# A nanobody against MsrB, mutation by mutation

The target is bacterial peptide methionine sulfoxide reductase MsrB, an enzyme that repairs oxidised methionine. The site spans several strands and neighbouring loops, mixing aromatic, sulfur-containing and charged side chains.

Target sequence: MADDKTLTDAEWRERLSPEQYHVLREAGTERAFTGKYDKHYDAGEYYCAGCGAKLFASDAKYNSGCGWPAFTKPAEGEAVTEHRDTSFGMVRTEVVCSNCDGHLGHVFPDGPPDAGGMRYCINSASLSFEPDDTSGDDAD

Starting binder, a 116-residue nanobody: QLQLVESGGGLVQAGGSLRLSCTASGSTSLMGWFRQGPGKEREFVAVIDSDTGTTYYVDSVKGRFTISRDNAKNTLYLQMNSLKSEDTAVYYCAAIRQGLDMYWYWGKGTRVTVSS

Structure prediction before any mutation:
């Protein structure tokens, strides 16, 4: 059981690439349409790139057109924590990883109504993807 | 606050063409079109990066629709060719304000009806 909330900035910089650190620890936003998971719809699960906690699943990912990965919900309700963000003269809801407090992106109420109306707009640099296993993989 | 005003919707026969317009009241970093068909959820259609001019389309409209922008008029266009009945929808202009990532502003929409 790792306590990622106690890592120092130096330890995070050693663990993370510069781009990952900029997003996860400095609350940066990657440029739209540049993230590796923006157009990625393979079946599988998305984990926090900082701490490895499970955050989202592919069945909640949809094409929002926003230029960042978009999900209708987290994998589990406690996977992410939401904070009020008043930067840039507007109120937005920041989404962070509940395990390590890494910045992921923002959530908006303009998502698909049939899926609960929410759009979790998430930086690719905050995520790592693991594809689903299928029967017959060379696991025997 | 960013205001978006669409125009150009209407009734058109299948195989026909229509051009939608959207004027923005301020600077944008990203502009695009979304649509909501009868009984369907709103879906992405096309976007253009206001700085680089790079475009991206949903697969179902590639080769038929062209998004473009007139920077001098701060106006976004959608040229829709080879229209199909499945393109019937309310089309919404959307934009991200310059300097405000991830937040979409939405227009009121313009109706496009494609008849057989």

All structures and binding effects here are computed predictions, and none is an experimental measurement. Numbering runs sequentially along each chain and follows no antibody scheme. Each round mutates the parent, meaning the best binder so far, and is compared with it.

## The binding loops and nearby framework

Q: In round 1, how would you describe the impact of L30H, M102R and W104Y on binding?

A: Strongly negative, by prediction. In the parent, Leu30 touches target Phe33, Trp104 touches target Cys66, and Met102 nestles among target Thr29, Trp68, Gly105, Phe108 and Cys121. The variant cannot be placed reliably. A charged arginine in that largely nonpolar pocket is a plausible cause, though the mutations are not tested separately.

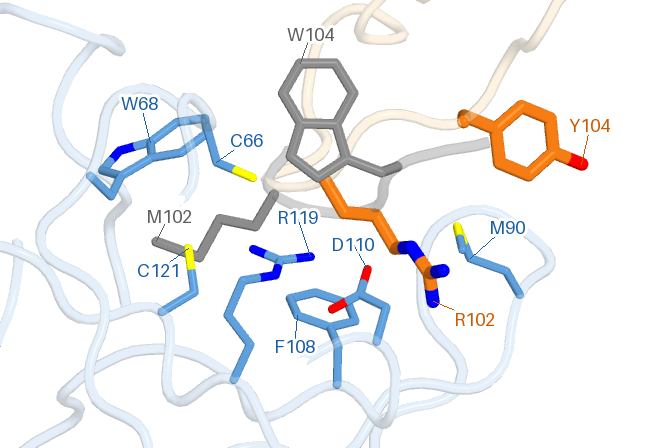
M102R and W104Y near target Cys66, Trp68, Phe108 and Cys121, with old side chains gray, new ones orange and target residues blue. These views use one predicted model apiece and draw its polar contacts as dashes; only those that persist from model to model count as bonds in the text.

Q: How would you characterise the effect of G99L in round 2?

A: Unfavourable: predicted binding suffers. Gly99, in the binder's third binding loop (CDR3), only grazes target Phe88, whereas leucine reaches target Arg31 and Trp68. Neighbouring binder Leu100 leaves target Phe88 and Met90 for Thr29, suggesting that the added bulk displaces the loop.

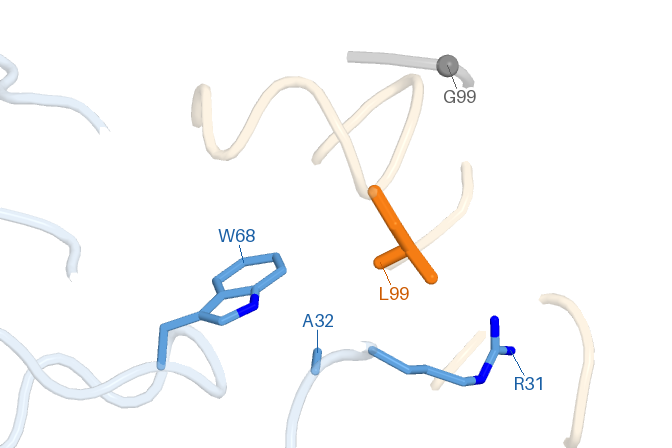
G99L near target Arg31, Ala32 and Trp68, with the parent laid onto the new pose.

Q: In round 3, is the variant with D49T, Y56R and Y103R a better or worse binder than the parent?

A: Worse, as modelled. Binder position 49 loses its salt bridge to target Arg31, although binder Asp51 forms one instead. The new Arg56 brings positive charge close to target Lys39, and Arg103 keeps target Phe108 but loses Met90. Any of these could contribute.

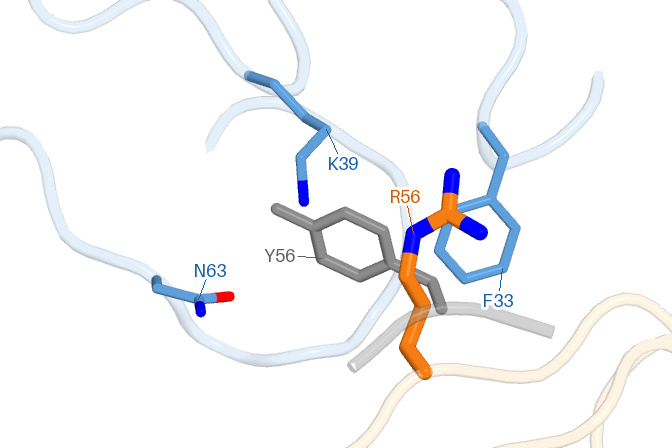
Y56R near target Phe33, Lys39 and Asn63.

Q: Is the round 4 variant, with I96L, G99Y, M102I and Y105L, a downgrade?

A: Yes, a large predicted downgrade, with no dependable bound structure. The parent's Ile96 and Met102 both rest on target Trp68, while its Gly99 and Tyr105 hardly reach the target. Altered branching at 96 and 102, or bulk at 99, may spoil the fit.

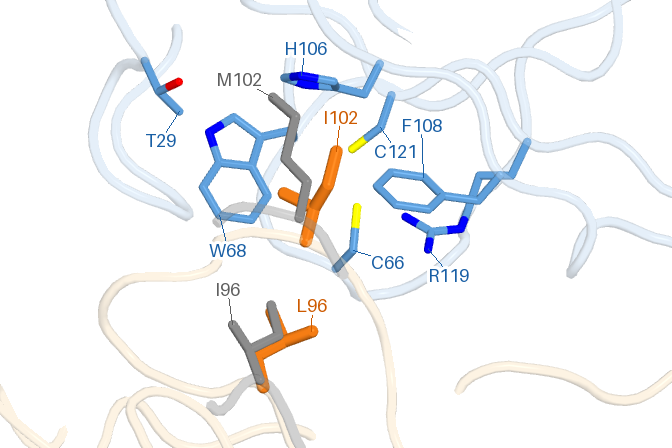
M102I and I96L near target Thr29, Trp68, Phe108 and Cys121.

Q: What impact does T55L have in round 5?

A: Positive, by prediction, and this variant becomes the parent. Neither threonine nor the more hydrophobic leucine makes lasting contact with the target from this position beside binder Tyr56, so the contacts do not explain the gain.

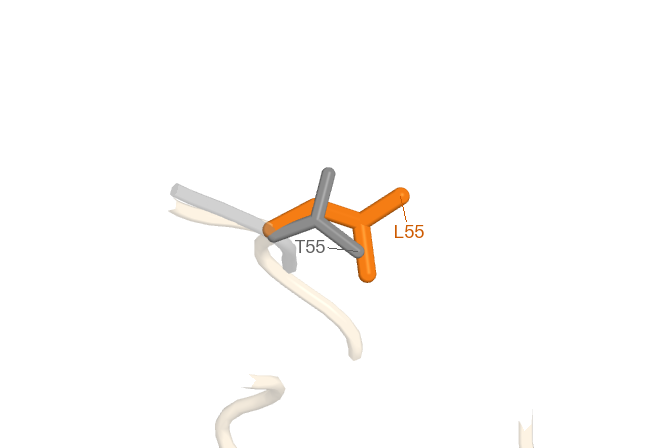
T55L with the previous parent laid onto the new pose and no target residue close enough to draw.

## Around target Met90 and Arg92

Q: How would you characterise Q98E, L100E and D101P in round 6?

A: Neutral: computed binding is about the same, and the parent stays. Binder Leu100 lies against target Phe88, Met90 and Arg92, of which glutamate keeps only Met90. Proline at 101 gives up hydrogen bonds to target Thr29 and Arg92 but adds contact with His106. Binder position 98 has no lasting partner either way. Gains and losses may cancel.

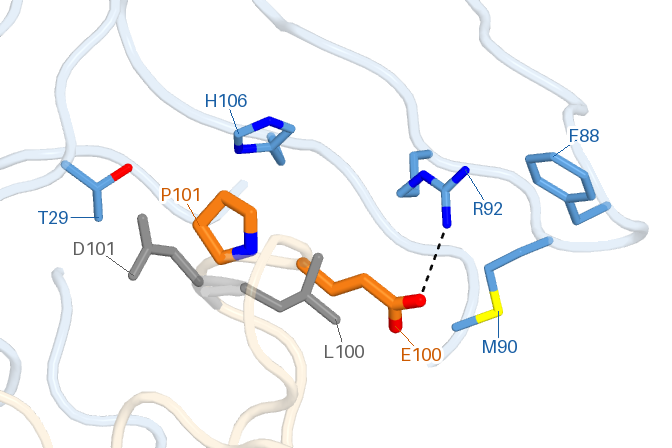
D101P and L100E near target Thr29, Met90, Arg92 and His106.

Q: In round 7, is binding stronger or weaker with L30I, L55I, L100D and D101P?

A: Far weaker, as modelled. Binder Asp100 trades leucine's packing for a salt bridge to target Arg92, Pro101 again forfeits its position's hydrogen bonds, and binder Arg97 loses its bond to the backbone of target Phe88. Binder position 30 shifts from target Ala32 to Phe33, while 55 stays out of contact. No single mutation can be blamed.

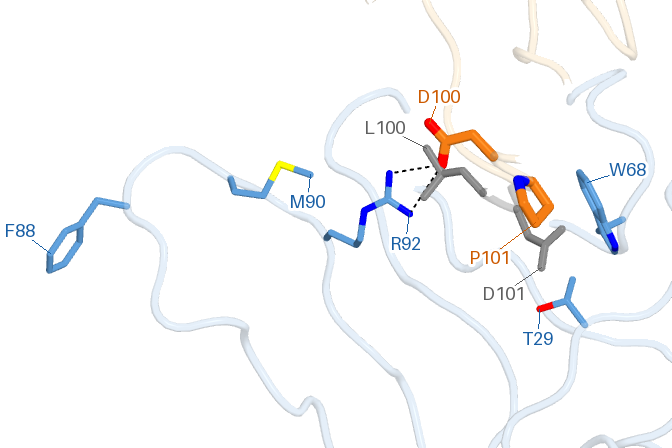
D101P and L100D near target Thr29, Trp68 and Arg92.

Q: Should round 8, with L30I, S50F, L100D and D101P, count as a downgrade?

A: Yes, a predicted downgrade. Binder Ile30 only brushes target Ala32, Phe50 finds no steady partner, and Pro101 lacks aspartate's hydrogen bonds. Binder Asp100 pairs with target Arg92 and this time also touches Met90. That contact, or keeping binder Leu55, may soften the loss relative to round 7.

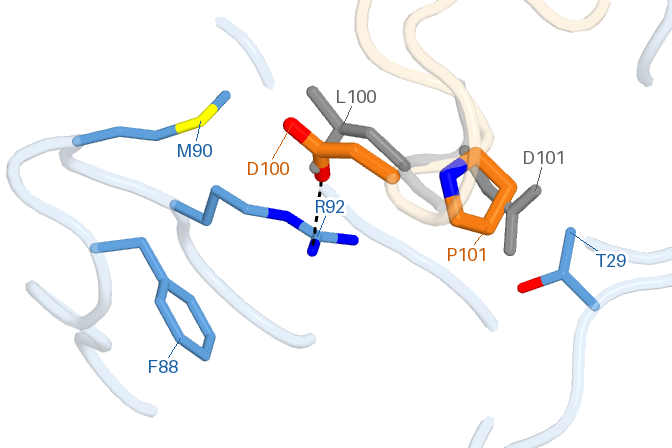
D101P and L100D near target Thr29, Phe88, Met90 and Arg92.

Q: How would you describe the impact of L30F, D49G, L100V and W104Y in round 9?

A: Strongly negative, by prediction, and no trustworthy complex emerges. Glycine cannot replace binder Asp49's salt bridge to target Arg31, and tyrosine may miss the hydrogen bond from binder Trp104 to the backbone of target Cys66. Replacing the two leucines could also disturb packing.

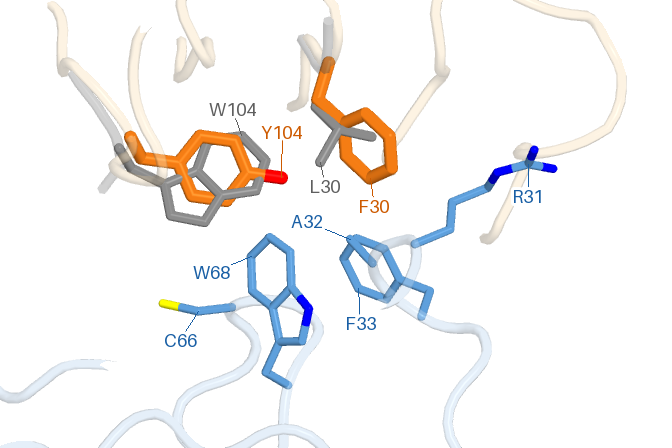
L30F and W104Y near target Ala32, Phe33 and Cys66, with the variant laid onto the parent's pose.

Q: What is the effect of R97I, L100D and Y103N in round 10?

A: Favourable: predicted binding improves, and all three carry forward. Binder Asp100 pairs with target Arg92 and touches Met90, now with binder Asp101 intact. Position 97 loses its hydrogen bond to target Phe88, and 103 keeps only target Phe108. Elsewhere, binder Arg42 and Trp106 gain hydrogen bonds to target Asp110. An acidic loop tip plausibly suits target Arg92, but the credit belongs to the set.

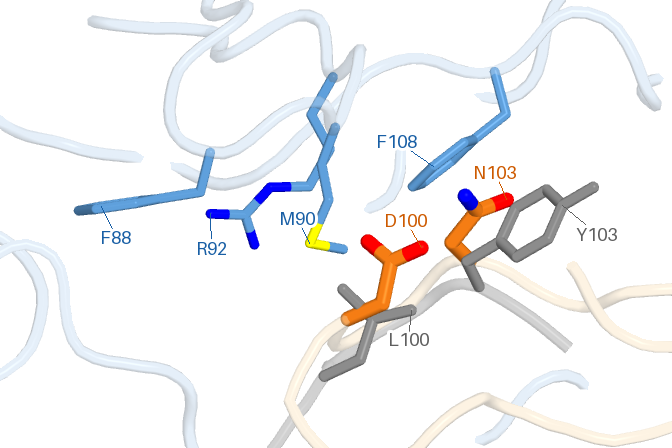
L100D and Y103N near target Met90, Arg92 and Phe108.

## The target loop from Arg31 to Phe33

Q: In round 11, is the variant with L30Y, I97R and N103Y a better or worse binder than the parent?

A: Neither; modelled binding looks about equal, so the parent stays. Tyr30, in the binder's first binding loop, hydrogen-bonds to target Arg31 and the Ala32 backbone, where leucine scarcely made contact. Binder Arg97 only skims target Met90, and Tyr103 keeps target Phe108. Binder Phe34 loses target Gly65 and Cys66, perhaps offsetting the gains.

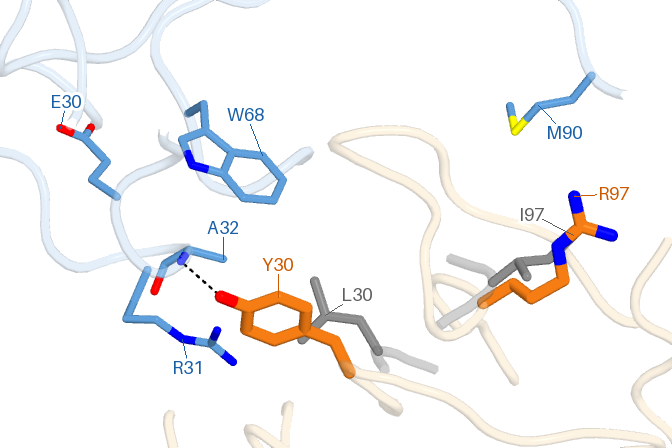
L30Y and I97R near target Arg31, Ala32 and Met90.

Q: Is Y56R, alone in round 12, a downgrade from the parent?

A: Yes, a severe one by prediction. Both side chains touch target Phe33, so the contacts alone do not explain it. An aromatic ring may fit that phenylalanine better than a flexible, charged chain, consistent with round 3.

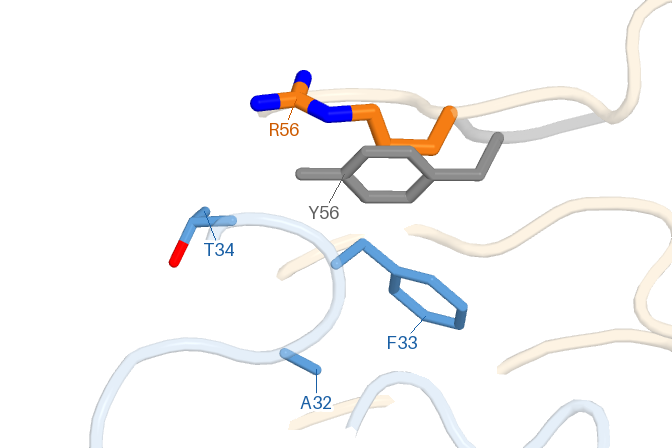
Y56R near target Ala32, Phe33 and Thr34.

Q: What impact do L30Y, I97P, N103Y and Y105W have in round 13?

A: Positive, as computed, and this becomes the parent. Binder Tyr30 hydrogen-bonds as in round 11 and lies against target Arg31, Ala32 and Trp68, while binder Asp51 gains a salt bridge to that arginine. Binder Tyr103 stays on target Phe108. Only Pro97 and Trp105 distinguish this binder from round 11's. Neither steadily touches the target, so they may act through loop shape.

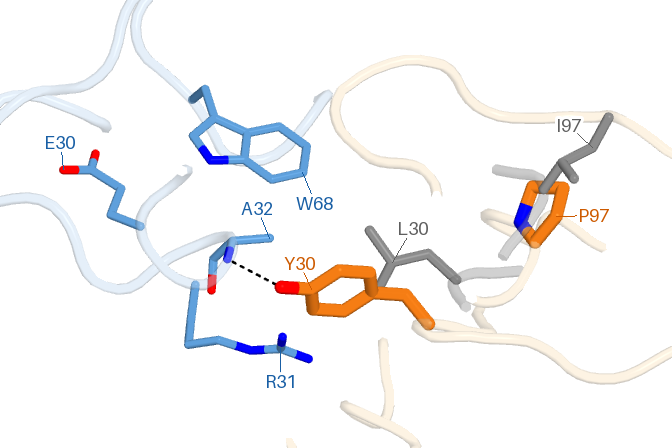
L30Y and I97P near target Arg31, Ala32 and Trp68.

## Around target Trp68 and Phe108

Q: How would you characterise D101P alone in round 14?

A: Unfavourable: predicted binding suffers. Binder Asp101 hydrogen-bonds to target Thr29 and holds target Arg92 through both its backbone and its charge. Proline, with neither a carboxylate nor a backbone NH, merely rests against target Thr29 and His106. Binder Met102 also loses its backbone bond to target Arg119. These losses probably explain the drop, which the accompanying mutations may have offset in round 6.

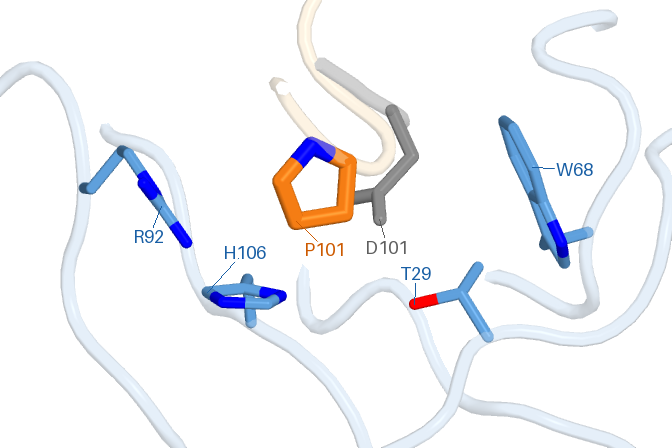
D101P near target Thr29, Trp68, Arg92 and His106.

Q: In round 15, does the Y103V variant hold the target better or worse than the parent does?

A: Worse, as modelled. Valine still touches target Phe108, so the contacts offer no clear reason. Asparagine served here in an earlier parent, which suggests that valine's branching or lack of a polar group matters more than the missing ring.

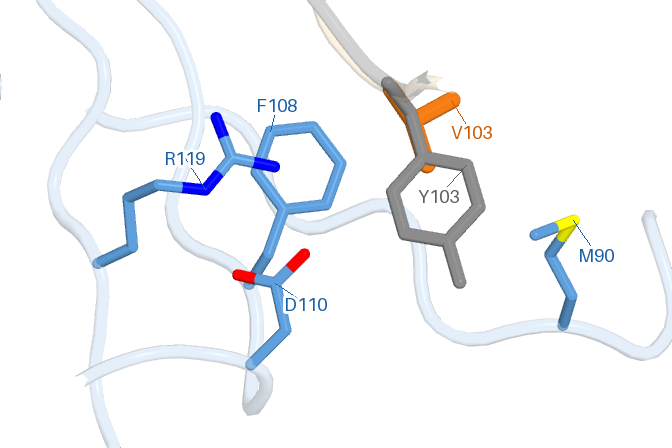
Y103V near target Met90, Phe108, Asp110 and Arg119.

Q: Is the round 16 variant, with Y30F, D51R, G99P and W104M, a downgrade?

A: Yes, a large predicted downgrade, with no reliable placement on the target. Phenylalanine lacks binder Tyr30's hydrogen-bonding hydroxyl, and D51R reverses a charge facing target Arg31. Proline constrains the loop at 99, while methionine removes the ring lying against target Phe33 and Cys66. Each could contribute.

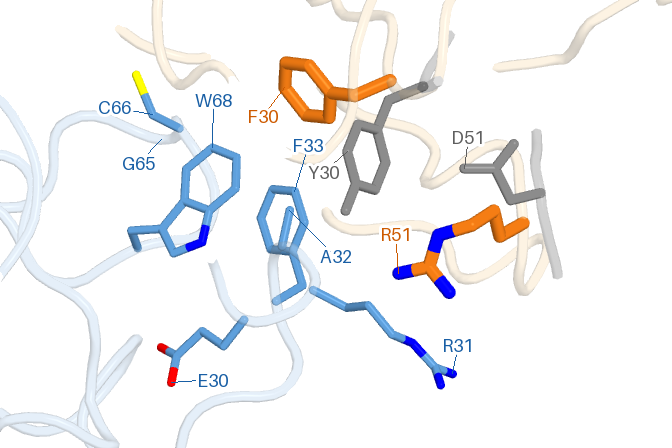
Y30F and D51R near target Arg31, Ala32 and Trp68.

Q: How would you describe the impact of V47A, Y56T, D101I and W104Y in round 17?

A: Strongly negative, by prediction, with the bound arrangement left uncertain. Binder Val47, Tyr56 and Trp104 all touch target Phe33, and all shrink. Isoleucine also removes binder Asp101's charge pairing with target Arg92. Packing and polar contacts probably suffer together.

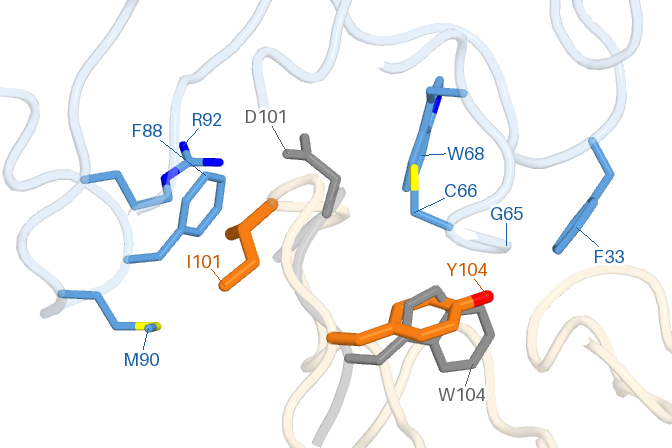
D101I and W104Y near target Phe33, Cys66, Trp68 and Arg92.

## The whole interface

The round 13 design ranks highest, with predicted binding far better than the start's. It differs from the start by L30Y, T55L, R97P, L100D and Y105W.

Its sequence: QLQLVESGGGLVQAGGSLRLSCTASGSTSYMGWFRQGPGKEREFVAVIDSDTGTLYYVDSVKGRFTISRDNAKNTLYLQMNSLKSEDTAVYYCAAIPQGDDMYWWWGKGTRVTVSS

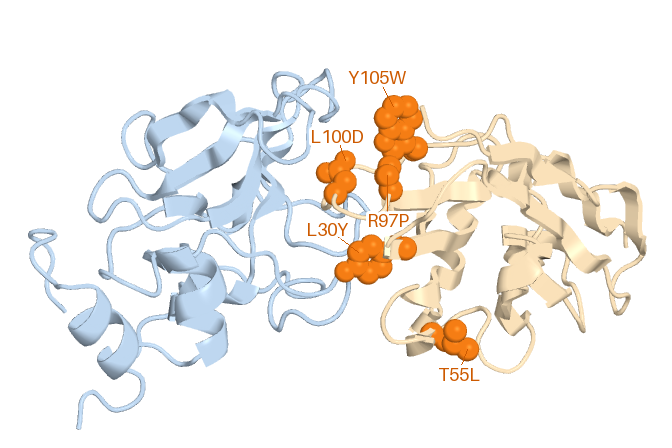
The final complex, with the target pale blue, the binder pale orange and side chains that differ from the start as orange spheres.

The predictions favour a binder with Met102 in the pocket lined by target Trp68, Phe108 and Cys121, Ile96 against that tryptophan, and Asp100 and Asp101 facing target Arg92. They favour acidic Asp49 and Asp51 and a hydrogen-bonding Tyr30 around target Arg31. Target Phe33 takes hydrophobic and aromatic partners, namely binder Phe44, Val47, Tyr56 and Trp104, the last also bonding to the backbone of target Cys66. Binder Leu55, and Pro97 together with Trp105, are favoured without steady target contact.

Single mutations argue against leucine at binder position 99, arginine at 56, proline at 101 and valine at 103. Every variant replacing Met102 or Trp104 is predicted to bind far worse, so both are best kept, although neither is ever changed alone.